An isoleucine stands out on one helix of the target, a hemerythrin from Massilia. It lies in a strip of nonpolar side chains with arginines near both ends, and a 77-residue minibinder is modelled along this strip. Every structure and binding effect described here is inferred by computation, and none has been observed.

Target: MQSLTADEAAHALGTALRHTHTQLCRQIDALAAQPEASFAAGWTDLVAGTETAFRDEERVMEEVRYAGLAEHRAENACILSALHHVSPRVDDGDHGIGREVLSALAAIISSHRCGVRIRPLAAVQLRGYQPPLCG

Starting binder: KKKKKKKEKDDLEIKIIIAILKLRALQLQLKNLKEDLKEDPDDDEPVNAAKVVIREIKELGPKLEPYIEKYFEAENQ

The two are predicted to dock like this:
């Protein structure tokens, strides 16, 4: 049902962004606190959780026709690519490289302003987006 | 020997990846500070913070350049 107002779409997007932010911050903190013996298993869980969170977030962005979807997808893909490149090294016991990537990911996630900065201007951009006909 | 050269290339690639992620975080911080200035143009705090972020961005390039050069030298082999 596409009966959402611009305000309802902006609220749904803000909620999805805050959910992803909260979920990833908690997973990152949990992994950072892991002892070395469980780090690789925790890393695998983080990668899977990140994939799920990004997929769910992007689904909401598609549904509300968020104007910044393409840029957001590109960032998410870059992050996932980085995680996948590092995973074999973590599996082989190089937890130092894993912790460096984790720290950089934490900085990216904490620097995104979720929902609070989605304002009337962002809602106007959503309304100005030319969505394809419902298909 | 091939395994050792491939591992060195992979290590260089990972260093580049980490630097790219760090750069992205700094770019987001700068974007946020520009938005803060837009909402409160008389606030000097975002200007001072932006100078630090810009300095950090400028410092990443020289640190990354040797890794990039070594990576492309390995590609030409």
């Amino acid at each position: 049902m596409q009966s959402l107002t611009a305000d309802e779409a902006a609220h749904a997007l803000g909620t999805a962004l805050r959910h992803t932010h909260t979920q990833l911050c908690r997973q990152i903190d949990a992994l950072a606190a892991q002892p070395e013996a469980s780090f690789a298993a925790g890393w695998t869980d983080l990668v899977a959780g990140t994939e799920t969170a990004f997929r769910d977030e992007e689904r909401v962005m598609e549904e509300v026709r968020y104007a910044g979807l393409a840029e957001h997808r590109a960032e998410n893909a870059c992050i996932l690519s980085a995680l996948h490149h590092v995973s074999p090294r973590v599996d082989d016991g190089d937890h130092g490289i894993g912790r460096e990537v984790l720290s950089a990911l934490a900085a990216i996630i904490s620097s995104h302003r979720c929902g609070v900065r989605i304002r009337p201007l962002a809602a106007v951009q959503l309304r100005g987006y030319q969505p394809p006909l419902c298909g | 020997k091939k395994k050792k050269k491939k591992k060195e290339k992979d290590d260089l690639e990972i260093k580049i990846i980490i630097a790219i992620l760090k750069l992205r975080a700094l770019q987001l911080q700068l974007k946020n500070l520009k938005e803060d200035l837009k909402e409160d143009p008389d606030d000097d705090e975002p200007v001072n913070a932006a100078k630090v972020v810009i300095r950090e961005i400028k410092e990443l390039g020289p640190k990354l350049e040797p890794y990039i050069e070594k990576y492309f030298e390995a590609e030409n082999q």

The binder's first helix makes the contacts. Its I14, I17, I18, L21, A25 and L28 follow the strip from target V86 and I97 to target I108, while its acidic residues meet target R89, R113, R117 and R119. Each mutant is made from, and compared with, the best design so far, called the template. All changes are in the binder.

## Mutant 1

I18L alters a residue resting on target E100 and V101, while D36L and E39Q remove acids paired with target R113, R117 and R119. Predicted affinity decreases sharply, and no reliable pose emerges. Altered branching at position 18 or the lost charges could be responsible.

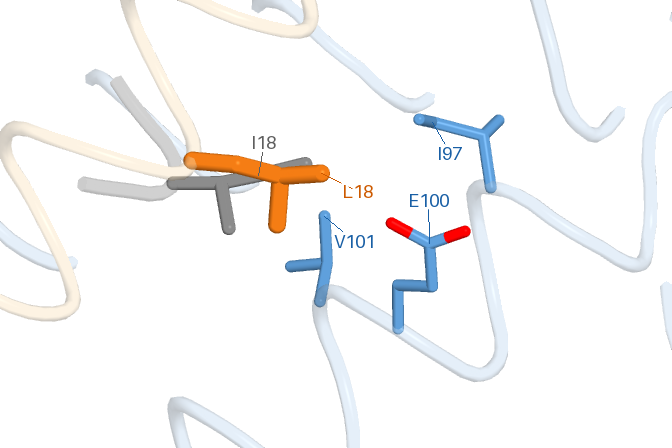
I18L near target I97, E100 and V101, with the old side chain gray, the new one orange and target residues blue. Each close-up shows one of several predicted models, with close polar atoms joined by dashes; some don't hold up in repeat predictions, and the text doesn't count them.

## Mutant 2

D11Q and D36N neutralize acids that pair with target R89 and with target R113 and R117, respectively. K22V and Q29T shorten residues grazing target A104 and S111. The mutant comes out far behind in the prediction, with its placement uncertain. Amides can hydrogen-bond but lack charge, so attraction may weaken at both ends of the helix.

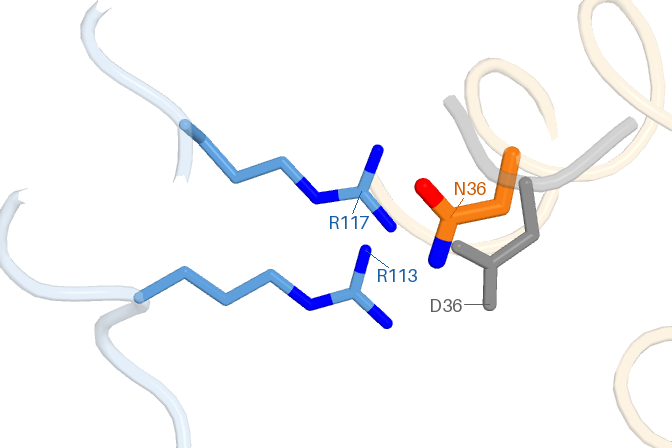
D36N laid onto the template's pose, with target R113 and R117.

## Mutant 3

K7Q removes a positive charge near target R89, D11A removes that arginine's salt-bridge partner, and A25E replaces a methyl group lying on target A107 and I108. This combination underperforms badly in silico and finds no settled pose. Any relief of repulsion is plausibly outweighed by the lost bridge or by a carboxylate forced against nonpolar surface.

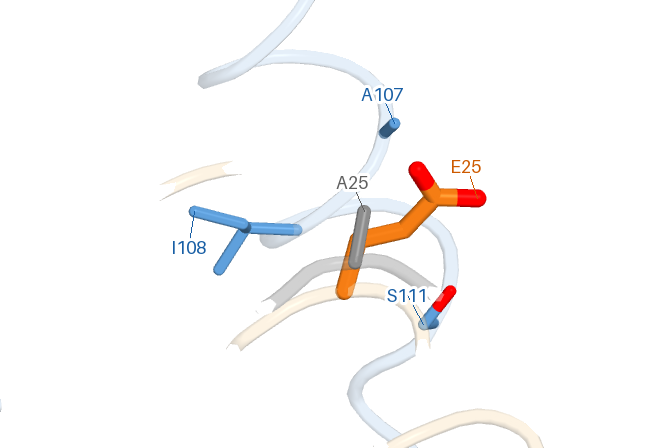
A25E beside target A107, I108 and S111.

## Mutant 4

D11E lengthens the partner of target R89, and I14V trims a contact with target V86 and I97. R24H replaces an arginine touching target E75 and I108, and N32H an amide bonded to the backbone of target S111. Predicted affinity decreases steeply, leaving no dependable model of the complex. Even the conservative changes alter reach, though no single cause can be separated.

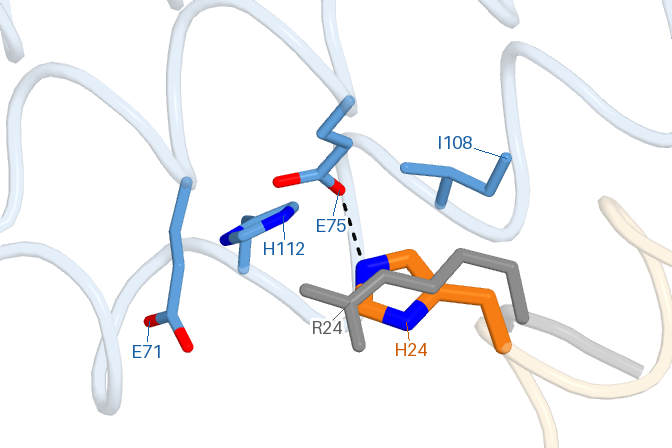
R24H with target E71, E75, I108 and H112.

## Mutant 5

I14N makes the contact with target V86 and I97 polar, and R24A removes the salt bridge to target E75. K15L and K22R alter a free lysine and one brushing target A104. The prediction puts this mutant far behind, without a convincing pose. Asparagine is a likely liability, since its amide would give up water for nonpolar neighbours.

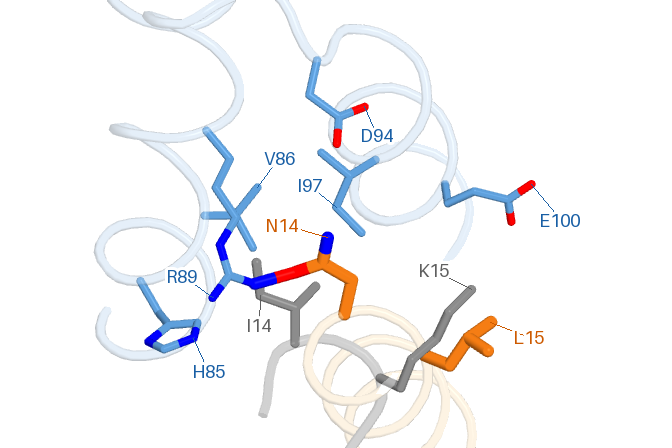
I14N and K15L near target V86, R89, I97 and E100.

## Mutant 6

I20F enlarges a residue skimming target C78, L21I reshapes one seated among target A82, A104 and I108, and D36M removes the acid facing target R113 and R117. In silico, the result underperforms by a wide margin and cannot be placed reliably. Added hydrophobicity may be no substitute for shape, as isoleucine branches closer to the backbone than leucine.

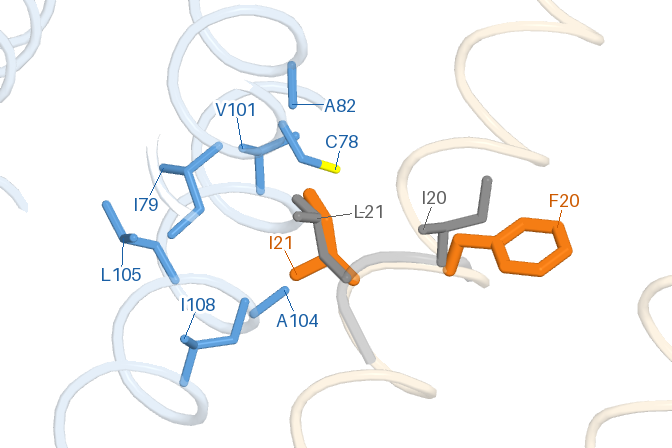
L21I and I20F laid onto the template's pose, with target C78, A82, A104 and I108.

## Mutant 7

I20K puts a charge at the glancing contact with target C78, A25G removes the methyl on target A107 and I108, and G61E alters the second helix, away from the target. The mutant comes out ahead in the prediction and becomes the template.

K20 and E61 have no steady target contact, and G25 only grazes target I108 and S111. Elsewhere, binder D10 gains a backbone hydrogen bond to target R89, E13 a hydrogen bond to target H85, and K22 a salt bridge to target E100. Binder D36 loses its bridge to target R117. Glycine may let the helix settle differently, but none of the three changes is tested alone.

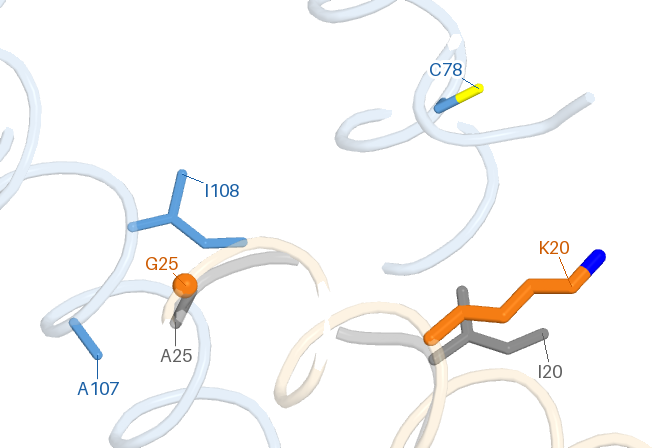
A25G and I20K with target C78, A107 and I108.

## Mutant 8

E13A removes the hydrogen bond to target H85, L28I reshapes a residue on target I108, S111 and H112, and D36E lengthens the partner of target R113. Predicted affinity decreases greatly.

The pose shifts. I28 keeps the same neighbours, but A13 and E36 lose contact. Binder N32 and E35 also let go of target R113, and D10 of target R89. Isoleucine's branching may displace the helix, loosening polar contacts at both ends.

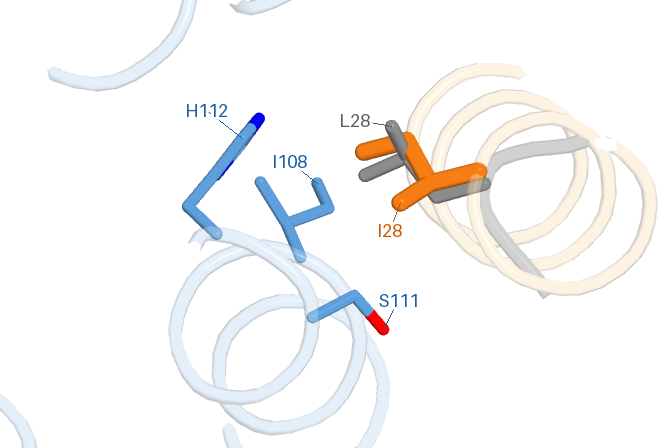
L28I with target I108, S111 and H112, the old binder laid onto the new pose.

## Mutant 9

I18R and L21Y enlarge residues packed on target E100 and V101 and on target A82, A104 and I108, respectively. K22R alters the partner of target E100, and Q29K a light contact with target S111. This mutant underperforms heavily in silico, with no credible pose. A charge and a bulky ring probably fit poorly where aliphatic side chains sat.

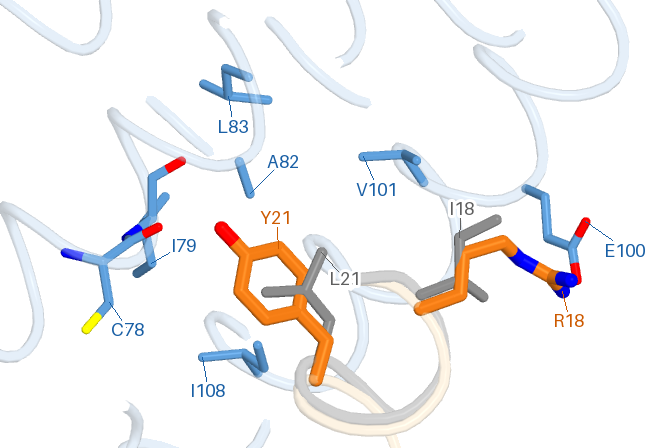
L21Y and I18R laid onto the template's pose, with target A82, E100, V101 and I108.

## Mutant 10

E13K reverses the charge of the residue hydrogen-bonded to target H85, and Q29R lengthens one brushing target S111. P46D and P62G replace second-helix prolines that have no target contact. Predicted affinity increases, and all four changes pass into the template.

K13 now packs against target H85, so the hydrogen bond appears dispensable. R29 still only brushes target S111, and binder L28 loses target H112. The contacts do not clearly explain the gain, which could also arise within the binder's own fold.

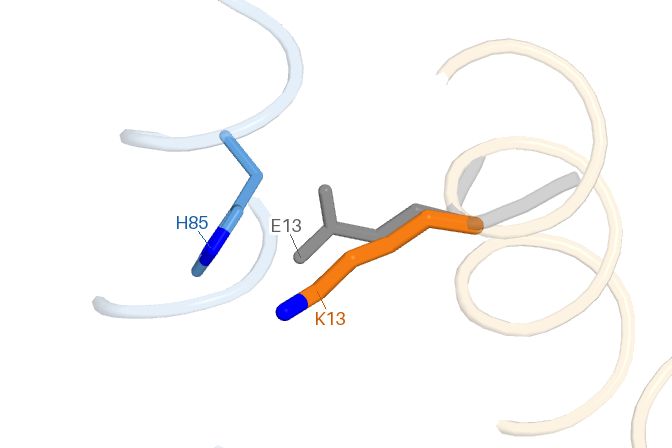
E13K beside target H85.

## Mutant 11

K34Q in the first helix, with V52A and I68V in the second, alters residues that make no steady target contact. The prediction is about level, and the template stays. The new residues also stay clear of the target, which probably explains the tolerance. In a shifted pose, binder L21 and L28 regain target A104 and H112, while K22 stops packing on target E100.

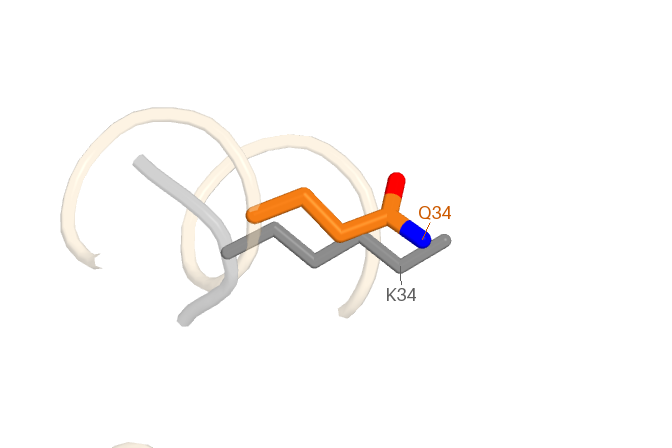
K34Q, with no target residue close enough to be drawn.

## Mutant 12

L21V shortens the residue on target A82 and I108. E35R reverses a charge grazing target R113 and R117, and E39D shortens an acid now free of the target. The mutant falls far behind in the prediction and has no trustworthy pose. Valine may leave a gap, and the new arginine may repel those of the target.

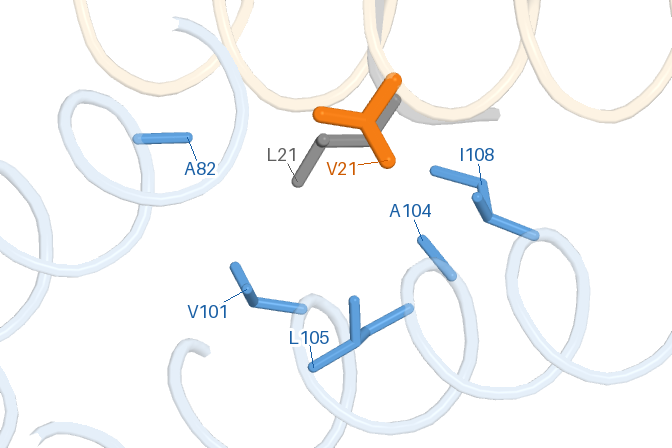
L21V laid onto the template's pose, with target A82, A104 and I108.

## Mutant 13

I18L and L21Y alter the packing on target E100, V101, A82 and I108. R29K and E35Q alter faint contacts with target S111 and with target R113 and R117. A large decrease in predicted affinity follows, and the binder's position is unresolved. Both packing changes have appeared in earlier losing mutants, which suggests, without proving, that the strip is selective about shape.

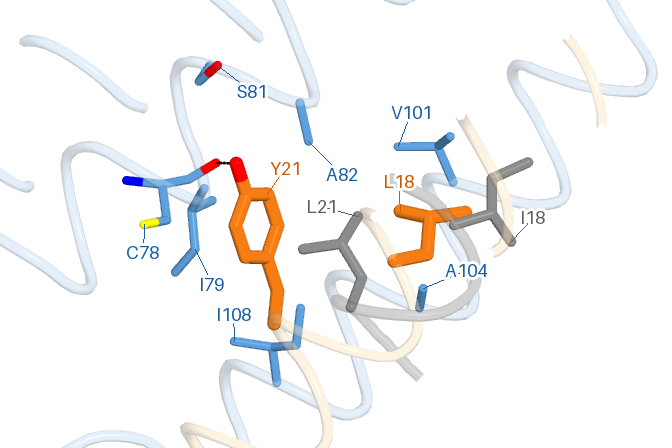
L21Y and I18L with target A82, V101, A104 and I108.

## Mutant 14

L26A and K31E alter residues without steady target contact, and R29K one at the edge of target S111. The mutant performs much like the template in silico and is not carried forward. K29 keeps the light contact, E31 just reaches target R119, and binder R24 stops packing on target L133 as the pose shifts. These peripheral positions seem permissive.

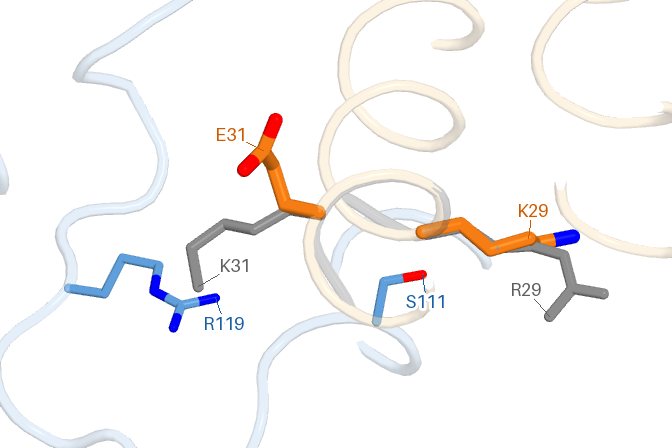
K31E and R29K with target S111 and R119, the old binder laid onto the new pose.

## Mutant 15

L21I and L28I swap isomers at residues that share target I108, with L21 also on target A82 and L28 on target S111 and L133. K31R alters a free lysine. Predicted affinity decreases by a large margin.

In the shifted pose, I21 trades target A82 for A104, and I28 retains only target S111. R31 gains a salt bridge to target E71, but binder D10 and K22 lose their bonds to target R89 and E100. Branching next to the backbone probably spoils the fit more than the new bridge can repay.

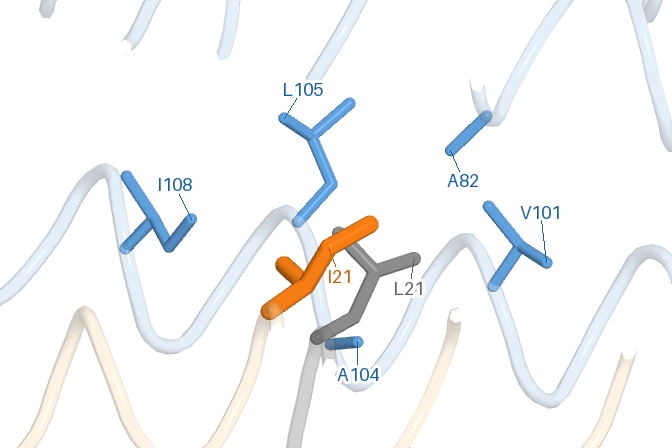
L21I among target A82, V101, A104, L105 and I108.

## Mutant 16

D10R alters the residue with a backbone hydrogen bond to target R89. I17V trims a contact with target A82 and H85, and L21R places a charge against target A82 and I108. The mutant underperforms severely in silico, and no firm pose is found. Burying arginine is probably costly, and R10 may also repel target R89.

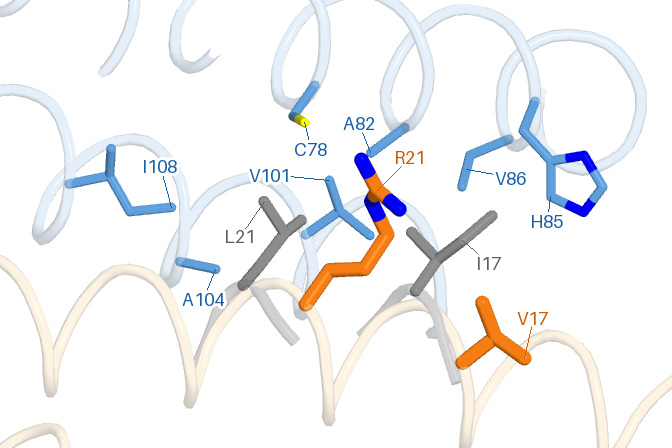
L21R and I17V with target A82, H85 and I108.

## Mutant 17

R24V replaces an arginine that, in this template, packs on target I108, L133 and C134 and hydrogen-bonds to the backbone of the latter two. D36E lengthens the partner of target R113, and E39H alters a free acid. Predicted affinity is essentially unchanged, so the template stays.

The pose shifts, V24 packs on target E75, C78 and I108, and neither E36 nor H39 holds a contact. Binder I18 gains target I97, while L21 exchanges target A82 for C78 and I79. New packing may offset the lost polar bonds. Since D36E is tolerated here, it is unlikely to explain mutant 8 by itself.

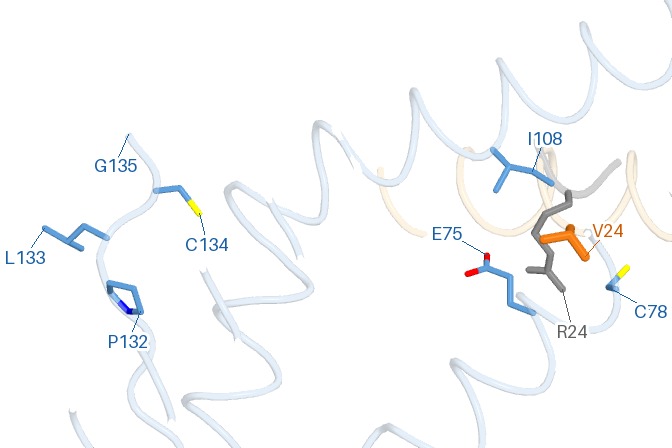
R24V with target E75, C78, I108, L133 and C134.

## Mutant 18

K13L replaces the lysine on target H85, while the binder's K31E, E69T and E75A alter residues without steady target contact. The prediction shows no clear difference, and the template is kept. In a shifted pose, L13 only skims target H85 and binder R24 stops packing on target L133, suggesting that neither contact is critical.

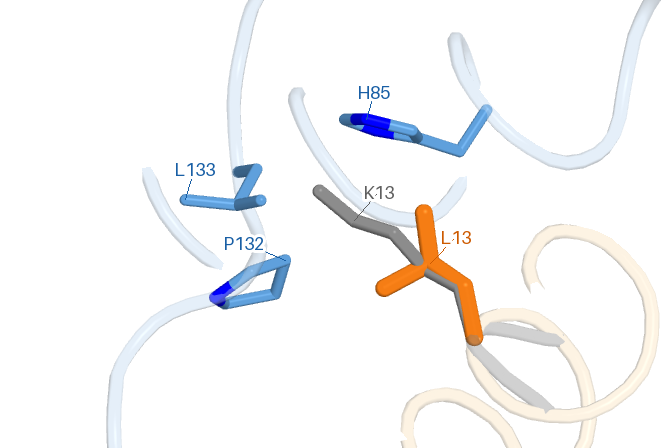
K13L with target H85, P132 and L133, the old binder laid onto the new pose.

## Mutant 19

L21P replaces the leucine on target A82 and I108, and R24K the arginine bonded to target L133 and C134. K7E alters a faint contact with target R89, and K31I a free lysine. The mutant comes out far behind in the prediction, without a reliable pose. Proline is the likeliest cause, since it lacks the backbone NH that a helix needs and also removes leucine's reach.

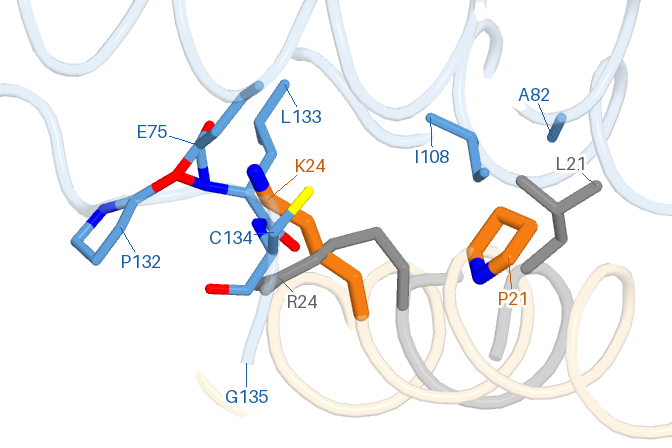
R24K and L21P laid onto the template's pose, with target A82, I108, L133 and C134.

## The resulting design

The best design is mutant 10, which carries E13K, I20K, A25G, Q29R, P46D, G61E and P62G. It outperforms the starting binder in silico, and its interface is modelled with confidence.

Final binder: KKKKKKKEKDDLKIKIIIAKLKLRGLQLRLKNLKEDLKEDPDDDEDVNAAKVVIREIKELEGKLEPYIEKYFEAENQ

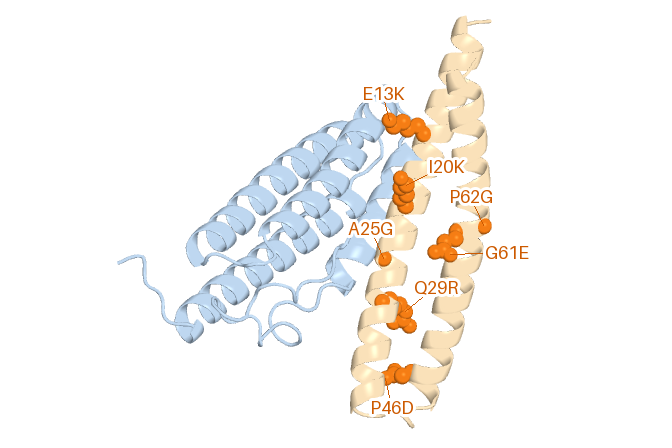
The final complex, with the target pale blue, the binder pale orange and side chains that differ from the start as orange spheres.

## What the target asks of a binder

The predictions favor a helix with a closely fitted aliphatic face. Binder I14 lies on target V86 and I97, I17 on target A82 and H85, and I18 on target E100 and V101, while L21 and L28 flank target I108. Every mutant altering one of these five falls far behind, including those with isomer swaps, though always alongside other changes. The evidence is broadest for leucine at 21. Position 25 appears to suit a very small residue.

Around this face, the favored design pairs binder D11 with target R89 and K22 with target E100, and bonds N32 to the backbone of target S111. Binder R24 bonds to the target's L133 and C134 backbone and D36 pairs with target R113, although one mutant gives up both without predicted cost. Positions 13, 29 and 31 and the tested second-helix sites allow more variety.

The predictions argue against charges, aromatic rings, proline or altered branching within the aliphatic face, against removing the acid at 11, and against adding positive charge opposite the target's arginines.